# Antibody design against a DUF721 domain-containing protein

The target, a DUF721 domain-containing protein: MTSALDGVLARVEPKTPLARLQRVWPGVVGPVLTPHATPTAMSGDGVVTVTCDAAVWAQEMDLLAYELIDRLNAELGPGTVRELRCRATDSAAWARQRRPRRKTERK

The starting Fv, with heavy chain (HC) and light chain (LC) each numbered sequentially: VH: QVQLQETGGGLVQPGASMKLSCKASGFSISNYYMYWVRQRPGQGLEWVAWIGKDGSYTDYNDKVKGRATITRDTSSNTAYLQMSSLTSEDTAVYYCARDDDSSSYWGQGTTVTVSS VL: DIVLTQTPLTLPVSPGQRATISCRASQSLNLVSLNLLQWYQQKPGQPPKLLVYWASNLQSGVPARFSGSGSGTDFTLTIHPVEPEDFATYFCQQIKEWPLTFGGGTKLEIK

Predicted structure:
Amino acid sequence: MTSALDGVLARVEPKTPLARLQRVWPGVVGPVLTPHATPTAMSGDGVVTVTCDAAVWAQEMDLLAYELIDRLNAELGPGTVRELRCRATDSAAWARQRRPRRKTERK
Amino acid sequence: QVQLQETGGGLVQPGASMKLSCKASGFSISNYYMYWVRQRPGQGLEWVAWIGKDGSYTDYNDKVKGRATITRDTSSNTAYLQMSSLTSEDTAVYYCARDDDSSSYWGQGTTVTVSS
Amino acid sequence: DIVLTQTPLTLPVSPGQRATISCRASQSLNLVSLNLLQWYQQKPGQPPKLLVYWASNLQSGVPARFSGSGSGTDFTLTIHPVEPEDFATYFCQQIKEWPLTFGGGTKLEIK
Repeated sequence: MTSALDGVLARVEPKTPLARLQRVWPGVVGPVLTPHATPTAMSGDGVVTVTCDAAVWAQEMDLLAYELIDRLNAELGPGTVRELRCRATDSAAWARQRRPRRKTERK
Repeated sequence: QVQLQETGGGLVQPGASMKLSCKASGFSISNYYMYWVRQRPGQGLEWVAWIGKDGSYTDYNDKVKGRATITRDTSSNTAYLQMSSLTSEDTAVYYCARDDDSSSYWGQGTTVTVSS
Repeated sequence: DIVLTQTPLTLPVSPGQRATISCRASQSLNLVSLNLLQWYQQKPGQPPKLLVYWASNLQSGVPARFSGSGSGTDFTLTIHPVEPEDFATYFCQQIKEWPLTFGGGTKLEIK
């Protein structure tokens, strides 16, 4: 059995398209969006699901999508990302506390 | 209570290296973005480096790229800034900070003086 | 890099008066609906203390006599009325892009 440390080190290498995207994400989206918008899935045809902790962040991502896609593809190769699909978890938690968000059930 | 404590400052000769430590208490550094910011004597503030909450993302001010390394050790809850080829332009108070969107926690700073 | 220019460099005021500090950015700090400009207070021998985030939101525990305003490239920190403990240096900071950058500071002095 490999040690837990060896297993962790093997998993930090970007083996998948999503992992490669996640590695470049903070530099592309900047210091404010990174903590609030996380790429959580990526389809084989370049559709990226971005999970945001509030509706305001999903809206910001949607309005910046073309620019962000261009920046991501400059890092990852042309045509790698085709679409960012941004989803908010819970807008109600934003109003009660200093921006913690509750998950919402997704349909 | 959140606290940050910088250590490792002092008098250093030009061309030497330094390693600064930022010990965190009251939170786990693995859950937050950590920053190093410096302030030259009588001058403004300058961002130096940051490290992401899972440790895999780092970036640096262009003035220190190639000679600076930000790291962390989650078992000791400590962030580090290592810099080489120091010059008098690196003389400053060095702060570490935790970013919390609507709040910011800073240490008291550690002073680095680079002189011949 | 986004350059932040603060004016004035030194602002002499009397306690009880209004102080107005300007920060001008070399590029818009607008991120759609947000203005990504912070204000800090720093007293000698102390680290900076956050006062205002996203241009106009007061940090918890900051007195209501502080207010921030502005959008795009032009931002203002207002202190009214100025109290004796407010004499300090004030910095703006942009958090829109890397590298994070700070204004040069405005020293609020007793007149």

Every structure here is modelled, and every effect on binding is predicted rather than measured.

## 1. LC position 36

What happens if we swap L to M at LC position 36, in CDR-L1?

Result: The variant is expected to be a weaker binder, so the starting design remains the incumbent. Leucine rests against target V32, while methionine yields no reliable pose. A branched side chain may fit this hydrophobic spot better than a flexible one.

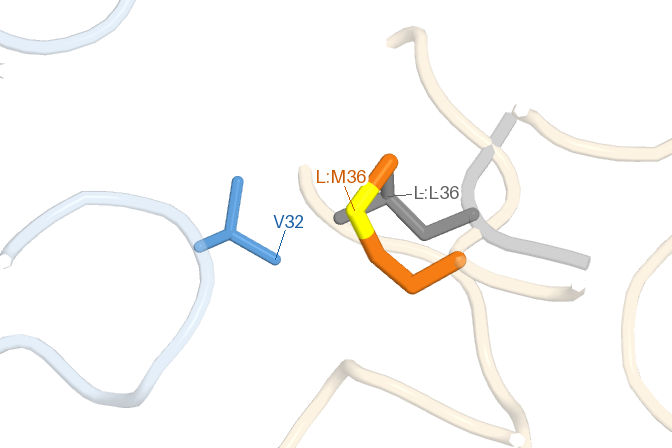
L to M at LC position 36 beside target V32, with the old side chain gray, the new one orange and the target blue. Only one of the repeated predictions is pictured each time, with dashes for its possible hydrogen bonds; the discussion ignores those that don't recur across predictions.

## 2. HC position 33

How does Y to D at HC position 33, in CDR-H1, fare?

Result: By the model, this variant is more likely to bind, and it becomes the incumbent. Tyrosine lies against target T34 and P35, whereas aspartate only grazes P35. The pose shifts: HC I51 meets target D6, and HC K53 touches target P35 and hydrogen-bonds to its backbone. Removing the ring may let CDR-H2 settle closer.

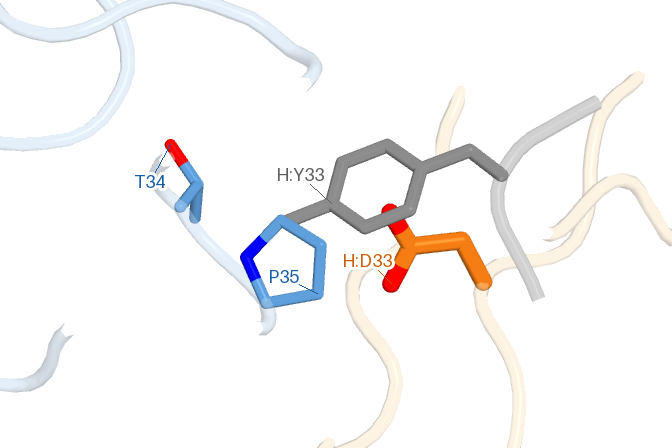
Y to D at HC position 33, with target T34 and P35.

## 3. HC positions 28 and 33

What about S to T at HC position 28 with D to Y at HC position 33, both in CDR-H1?

Result: A weaker binder is expected, and neither swap stays. Tyrosine regains target T34 and P35, but the pose moves, pulling HC W50, I51 and K53 off their packing against target P26, D6 and P35, respectively. Position 28 makes no lasting contact either way. Given variant 2, tyrosine is the likelier cause.

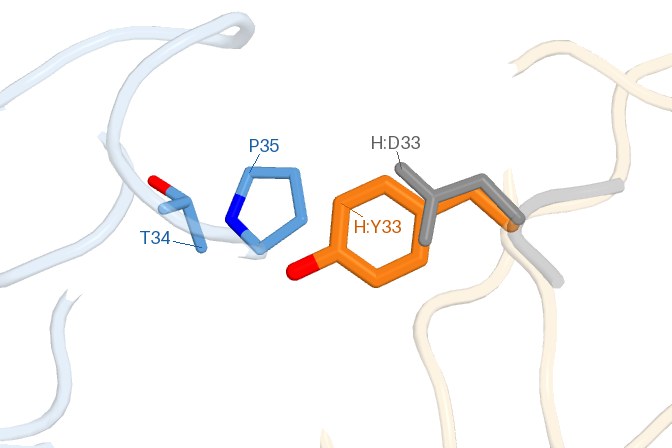
D to Y at HC position 33 near target T34 and P35, with the old binder overlaid on the new pose.

## 4. LC position 34

What does L to Y at LC position 34, in CDR-L1, do?

Result: The model makes this variant less likely to bind, so leucine stays. Leucine contacts target W57, and tyrosine reaches both W57 and E60. The wider contact does not explain the setback, though burying tyrosine's hydroxyl could carry a cost.

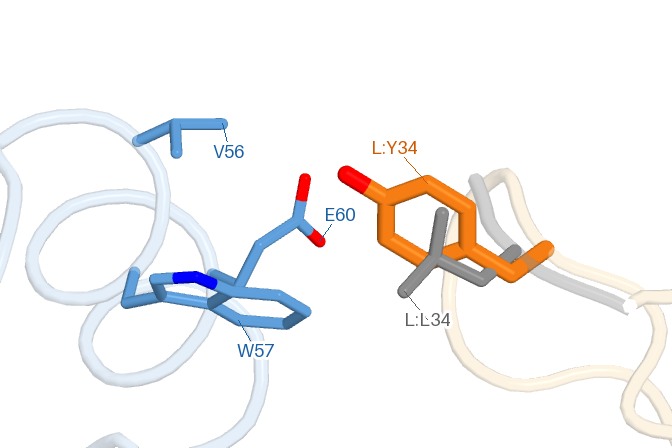
L to Y at LC position 34, with target V56, W57 and E60.

## 5. HC positions 33 and 57, LC position 53

Suppose we combine D to S at HC position 33, Y to L at HC position 57 and Y to L at LC position 53. What follows?

Result: The variant is expected to be a far weaker binder and is dropped. It has no dependable pose. In the incumbent, HC D33 only brushes target P35, and framework residue LC Y53 has no steady partner. HC Y57, in CDR-H2, lies against target Q22, P26 and T34 and hydrogen-bonds to the Q22 backbone. Losing its ring and hydroxyl is a plausible cause, but no swap is isolated.

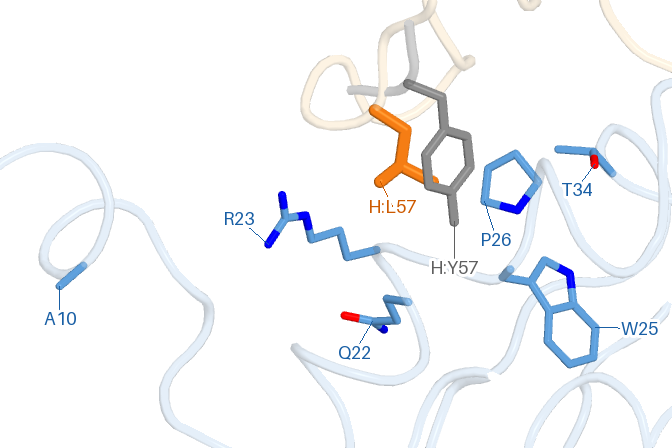
Y to L at HC position 57, with target residues including Q22, P26 and T34.

## 6. HC position 53

Which way does K to H at HC position 53, in CDR-H2, move the prediction?

Result: Binding is less likely, by the model, and the incumbent holds. Lysine touches target P35 and bonds to its backbone. Histidine instead touches and hydrogen-bonds to target R101, in a shifted pose that parts HC Y57 from target T34. The new bond apparently does not repay those losses.

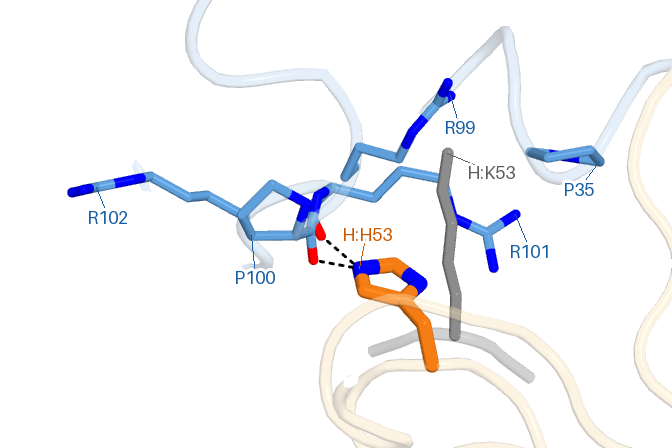
K to H at HC position 53, with target P35 and R99 through R102.

## 7. HC positions 57, 102 and 105

What comes of Y to R at HC position 57, together with S to M at 102 and Y to S at 105 in CDR-H3?

Result: This variant is far less likely to bind, by the model, and is set aside. No trustworthy pose emerges. Neither CDR-H3 residue steadily touches the target in the incumbent, so suspicion again falls on losing HC Y57's fit against target Q22, P26 and T34. The accompanying swaps leave that unproven.

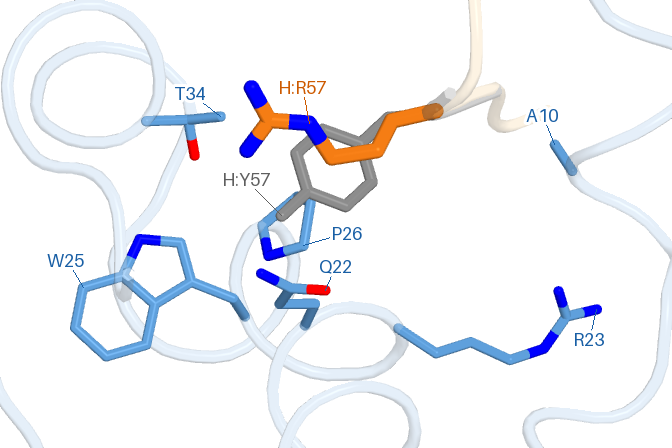
Y to R at HC position 57, overlaid on the earlier pose near target Q22, P26 and T34.

## 8. HC position 53

And K to P at HC position 53?

Result: A much weaker binder is expected, so lysine stays. The model cannot place this variant with confidence. Proline cannot donate lysine's hydrogen bond to the target P35 backbone, and its rigid ring may also distort CDR-H2.

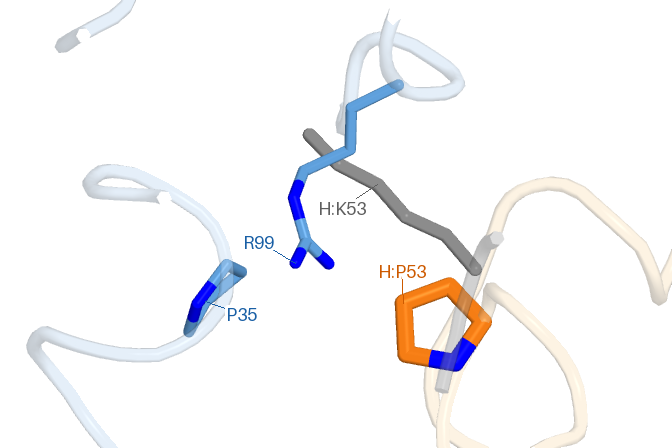
K to P at HC position 53, with target P35 and R99.

## 9. HC positions 55 and 98, LC position 34

How do G to F at HC position 55, R to K at HC position 98 and L to F at LC position 34 fare together?

Result: The variant is expected to be a far stronger binder, and all three swaps enter the incumbent. In CDR-H2, HC F55 trades glycine's backbone hydrogen bond with target G7 for packing against target Q22 and T38. LC F34 keeps target W57 and adds E60. HC position 98, in CDR-H3, has no steady contact before or after.

As the pose shifts, HC I51 and R72 leave target D6, breaking R72's salt bridge. LC L31 now touches target E60, and the backbones of LC V32 and S33 hydrogen-bond to it. Backbone amides suit a carboxylate, which may explain part of the gain, but no single swap can take the credit.

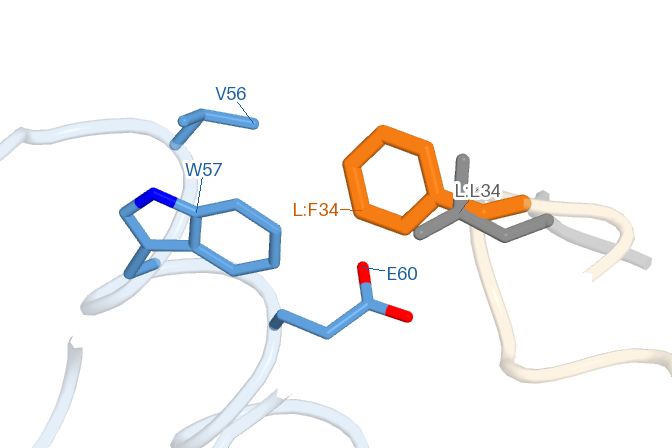
L to F at LC position 34, with target V56, W57 and E60.

## 10. HC position 55, LC position 59

What if F to G at HC position 55 comes with Q to A at LC position 59, in CDR-L2?

Result: By the model, binding is about as likely as before, and the incumbent stays. The pose moves, and glycine gives up the ring's contacts with target Q22 and T38. LC position 59 has no lasting partner in either form. The contacts do not explain why so little changes.

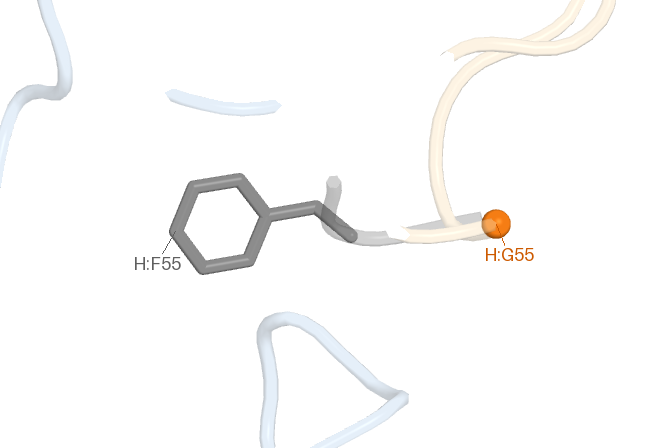
F to G at HC position 55, with the old binder overlaid on the new pose and no target residue close enough to draw.

## 11. HC positions 98 and 99

What would you expect from K to R at HC position 98 with D to F at HC position 99, both in CDR-H3?

Result: The pair is expected to give a stronger binder and is carried forward. Neither position holds a steady target contact before or after, so any explanation is indirect. Replacing a charge with a ring might stabilize the loop, but the two swaps cannot be separated here.

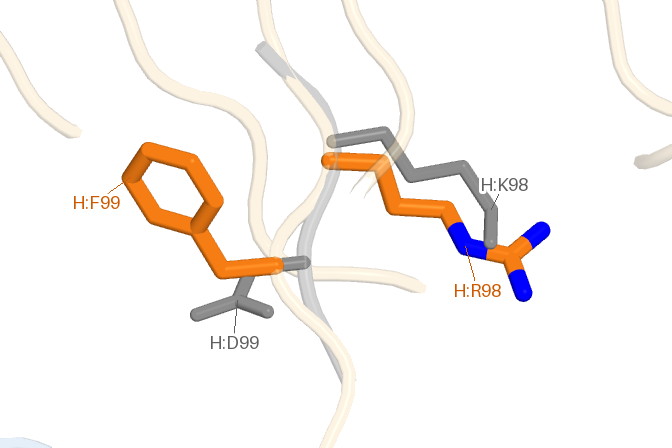
K to R at HC position 98 and D to F at 99, with no target residue close enough to draw.

## 12. HC position 53

How does K to H at HC position 53 behave in this incumbent?

Result: The variant is less likely to bind, by the model, and lysine is retained. Histidine still touches target P35 in a shifted pose, but the backbone hydrogen bond is gone. Together with variants 6 and 8, this suggests that the site favors a long, flexible donor.

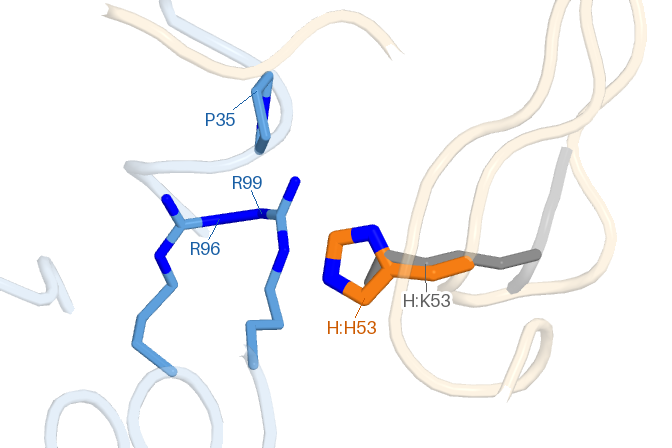
K to H at HC position 53, with target P35, R96 and R99.

## 13. HC position 52

What follows from G to L at HC position 52, in CDR-H2?

Result: We get a design expected to be a far weaker binder, so glycine stays. Glycine has no steady contact, while leucine reaches target P26. However, HC W50 and Y57 lose target T34, and HC F55 loses target T38. The added bulk probably displaces its neighbors or reshapes the loop.

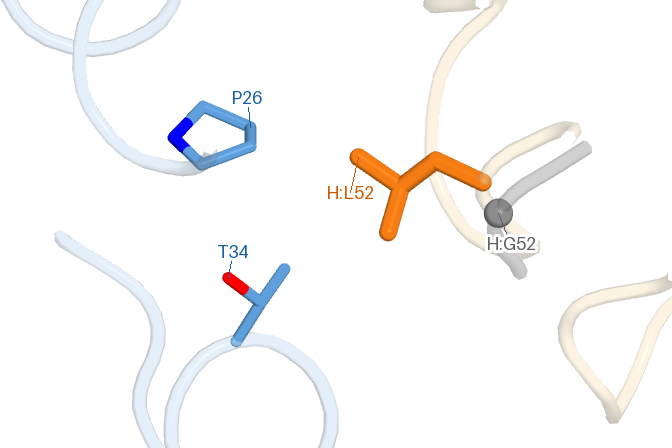
G to L at HC position 52, with target P26 and T34.

## 14. HC position 28

What does S to T at HC position 28 do alone?

Result: Predicted binding is essentially unchanged, and the incumbent stands. Neither small polar residue engages the target steadily. This supports attributing variant 3's setback to its tyrosine.

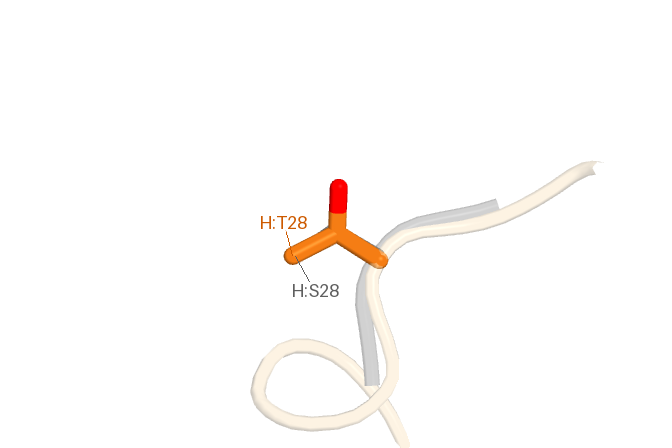
S to T at HC position 28, with no target residue close enough to draw.

## 15. HC position 52, LC position 34

How about G to L at HC position 52 with F to Y at LC position 34?

Result: By the model, the variant is far less likely to bind, and both swaps are discarded. HC L52 finds no steady partner, and LC Y34 keeps target E60 but loses W57. The shifted pose brings LC W98 onto target G30, yet separates HC W50 from target T34 and HC F55 from target T38, and breaks HC K53's bond to target P35. Leucine alone causes a large drop in variant 13, so tyrosine's share is uncertain.

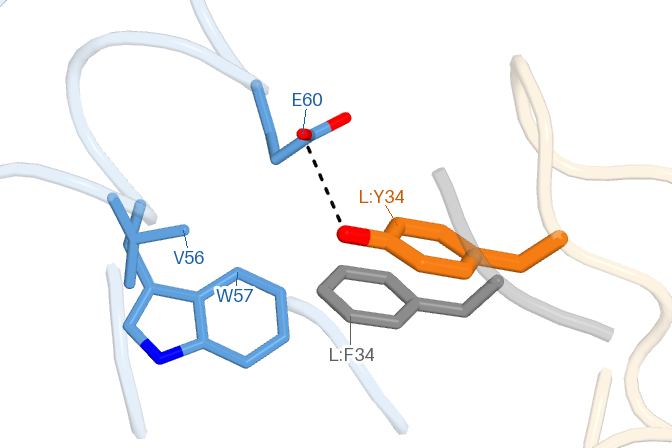
F to Y at LC position 34, with target V56, W57 and E60.

## 16. HC position 55

What happens with F to G at HC position 55 by itself?

Result: It is expected to make a weaker binder, so phenylalanine stays. Glycine exchanges packing against target Q22 and T38 for a backbone hydrogen bond with target G7. HC I51 and R72 return to target D6, while HC Y57 loses target T34. The ring seems to favor the better pose here, although variant 10 suggests its value depends on the surrounding sequence.

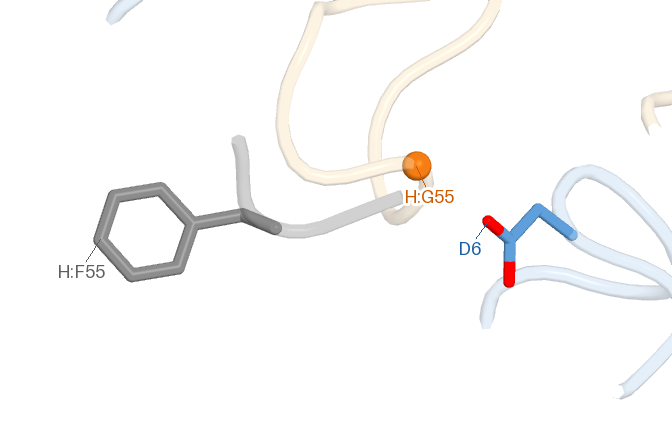
F to G at HC position 55 near target D6, with the old binder overlaid on the new pose.

## What this target wants

The best design is variant 11, expected to be a far stronger binder than the start. It carries Y to D at HC position 33, G to F at HC 55, D to F at HC 99 and L to F at LC 34, and its interface is modelled with confidence.

Its sequence: VH: QVQLQETGGGLVQPGASMKLSCKASGFSISNYDMYWVRQRPGQGLEWVAWIGKDFSYTDYNDKVKGRATITRDTSSNTAYLQMSSLTSEDTAVYYCARFDDSSSYWGQGTTVTVSS VL: DIVLTQTPLTLPVSPGQRATISCRASQSLNLVSFNLLQWYQQKPGQPPKLLVYWASNLQSGVPARFSGSGSGTDFTLTIHPVEPEDFATYFCQQIKEWPLTFGGGTKLEIK

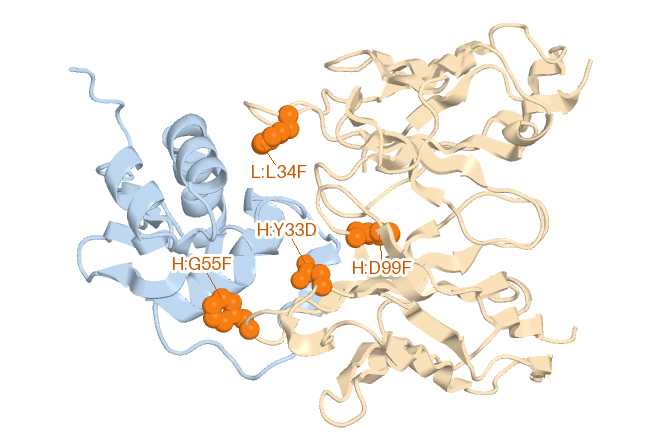
The final complex, with the target pale blue, the binder pale orange and side chains that differ from the start as orange spheres.

On the HC, the predictions favor aromatic W50, F55 and Y57 across target Q22, P26, T34 and T38, with glycine at HC 52. Hydrogen bonds complete this patch: HC Y57 and K53 reach the backbones of target Q22 and P35, respectively, and HC D101 pairs with target H36. Aspartate is preferred over tyrosine at HC 33, and the HC R98 and F99 pair seems to help indirectly.

On the LC, they favor mostly hydrophobic side chains. LC F34 and W54 meet target W57, LC L31 and V32 cover target L33, L63 and L64, LC L36 and I95 meet target V32, and LC W98 and L100 meet target P31. Hydrogen bonds from LC S33 and the LC V32 backbone hold target E60.

The predictions disfavor bulk at HC 52, histidine or proline at HC 53, tyrosine at LC 34, methionine at LC 36 and, less certainly, replacing HC Y57. A swap that adds a contact can still lower predicted binding, so weigh it against what its neighbors lose.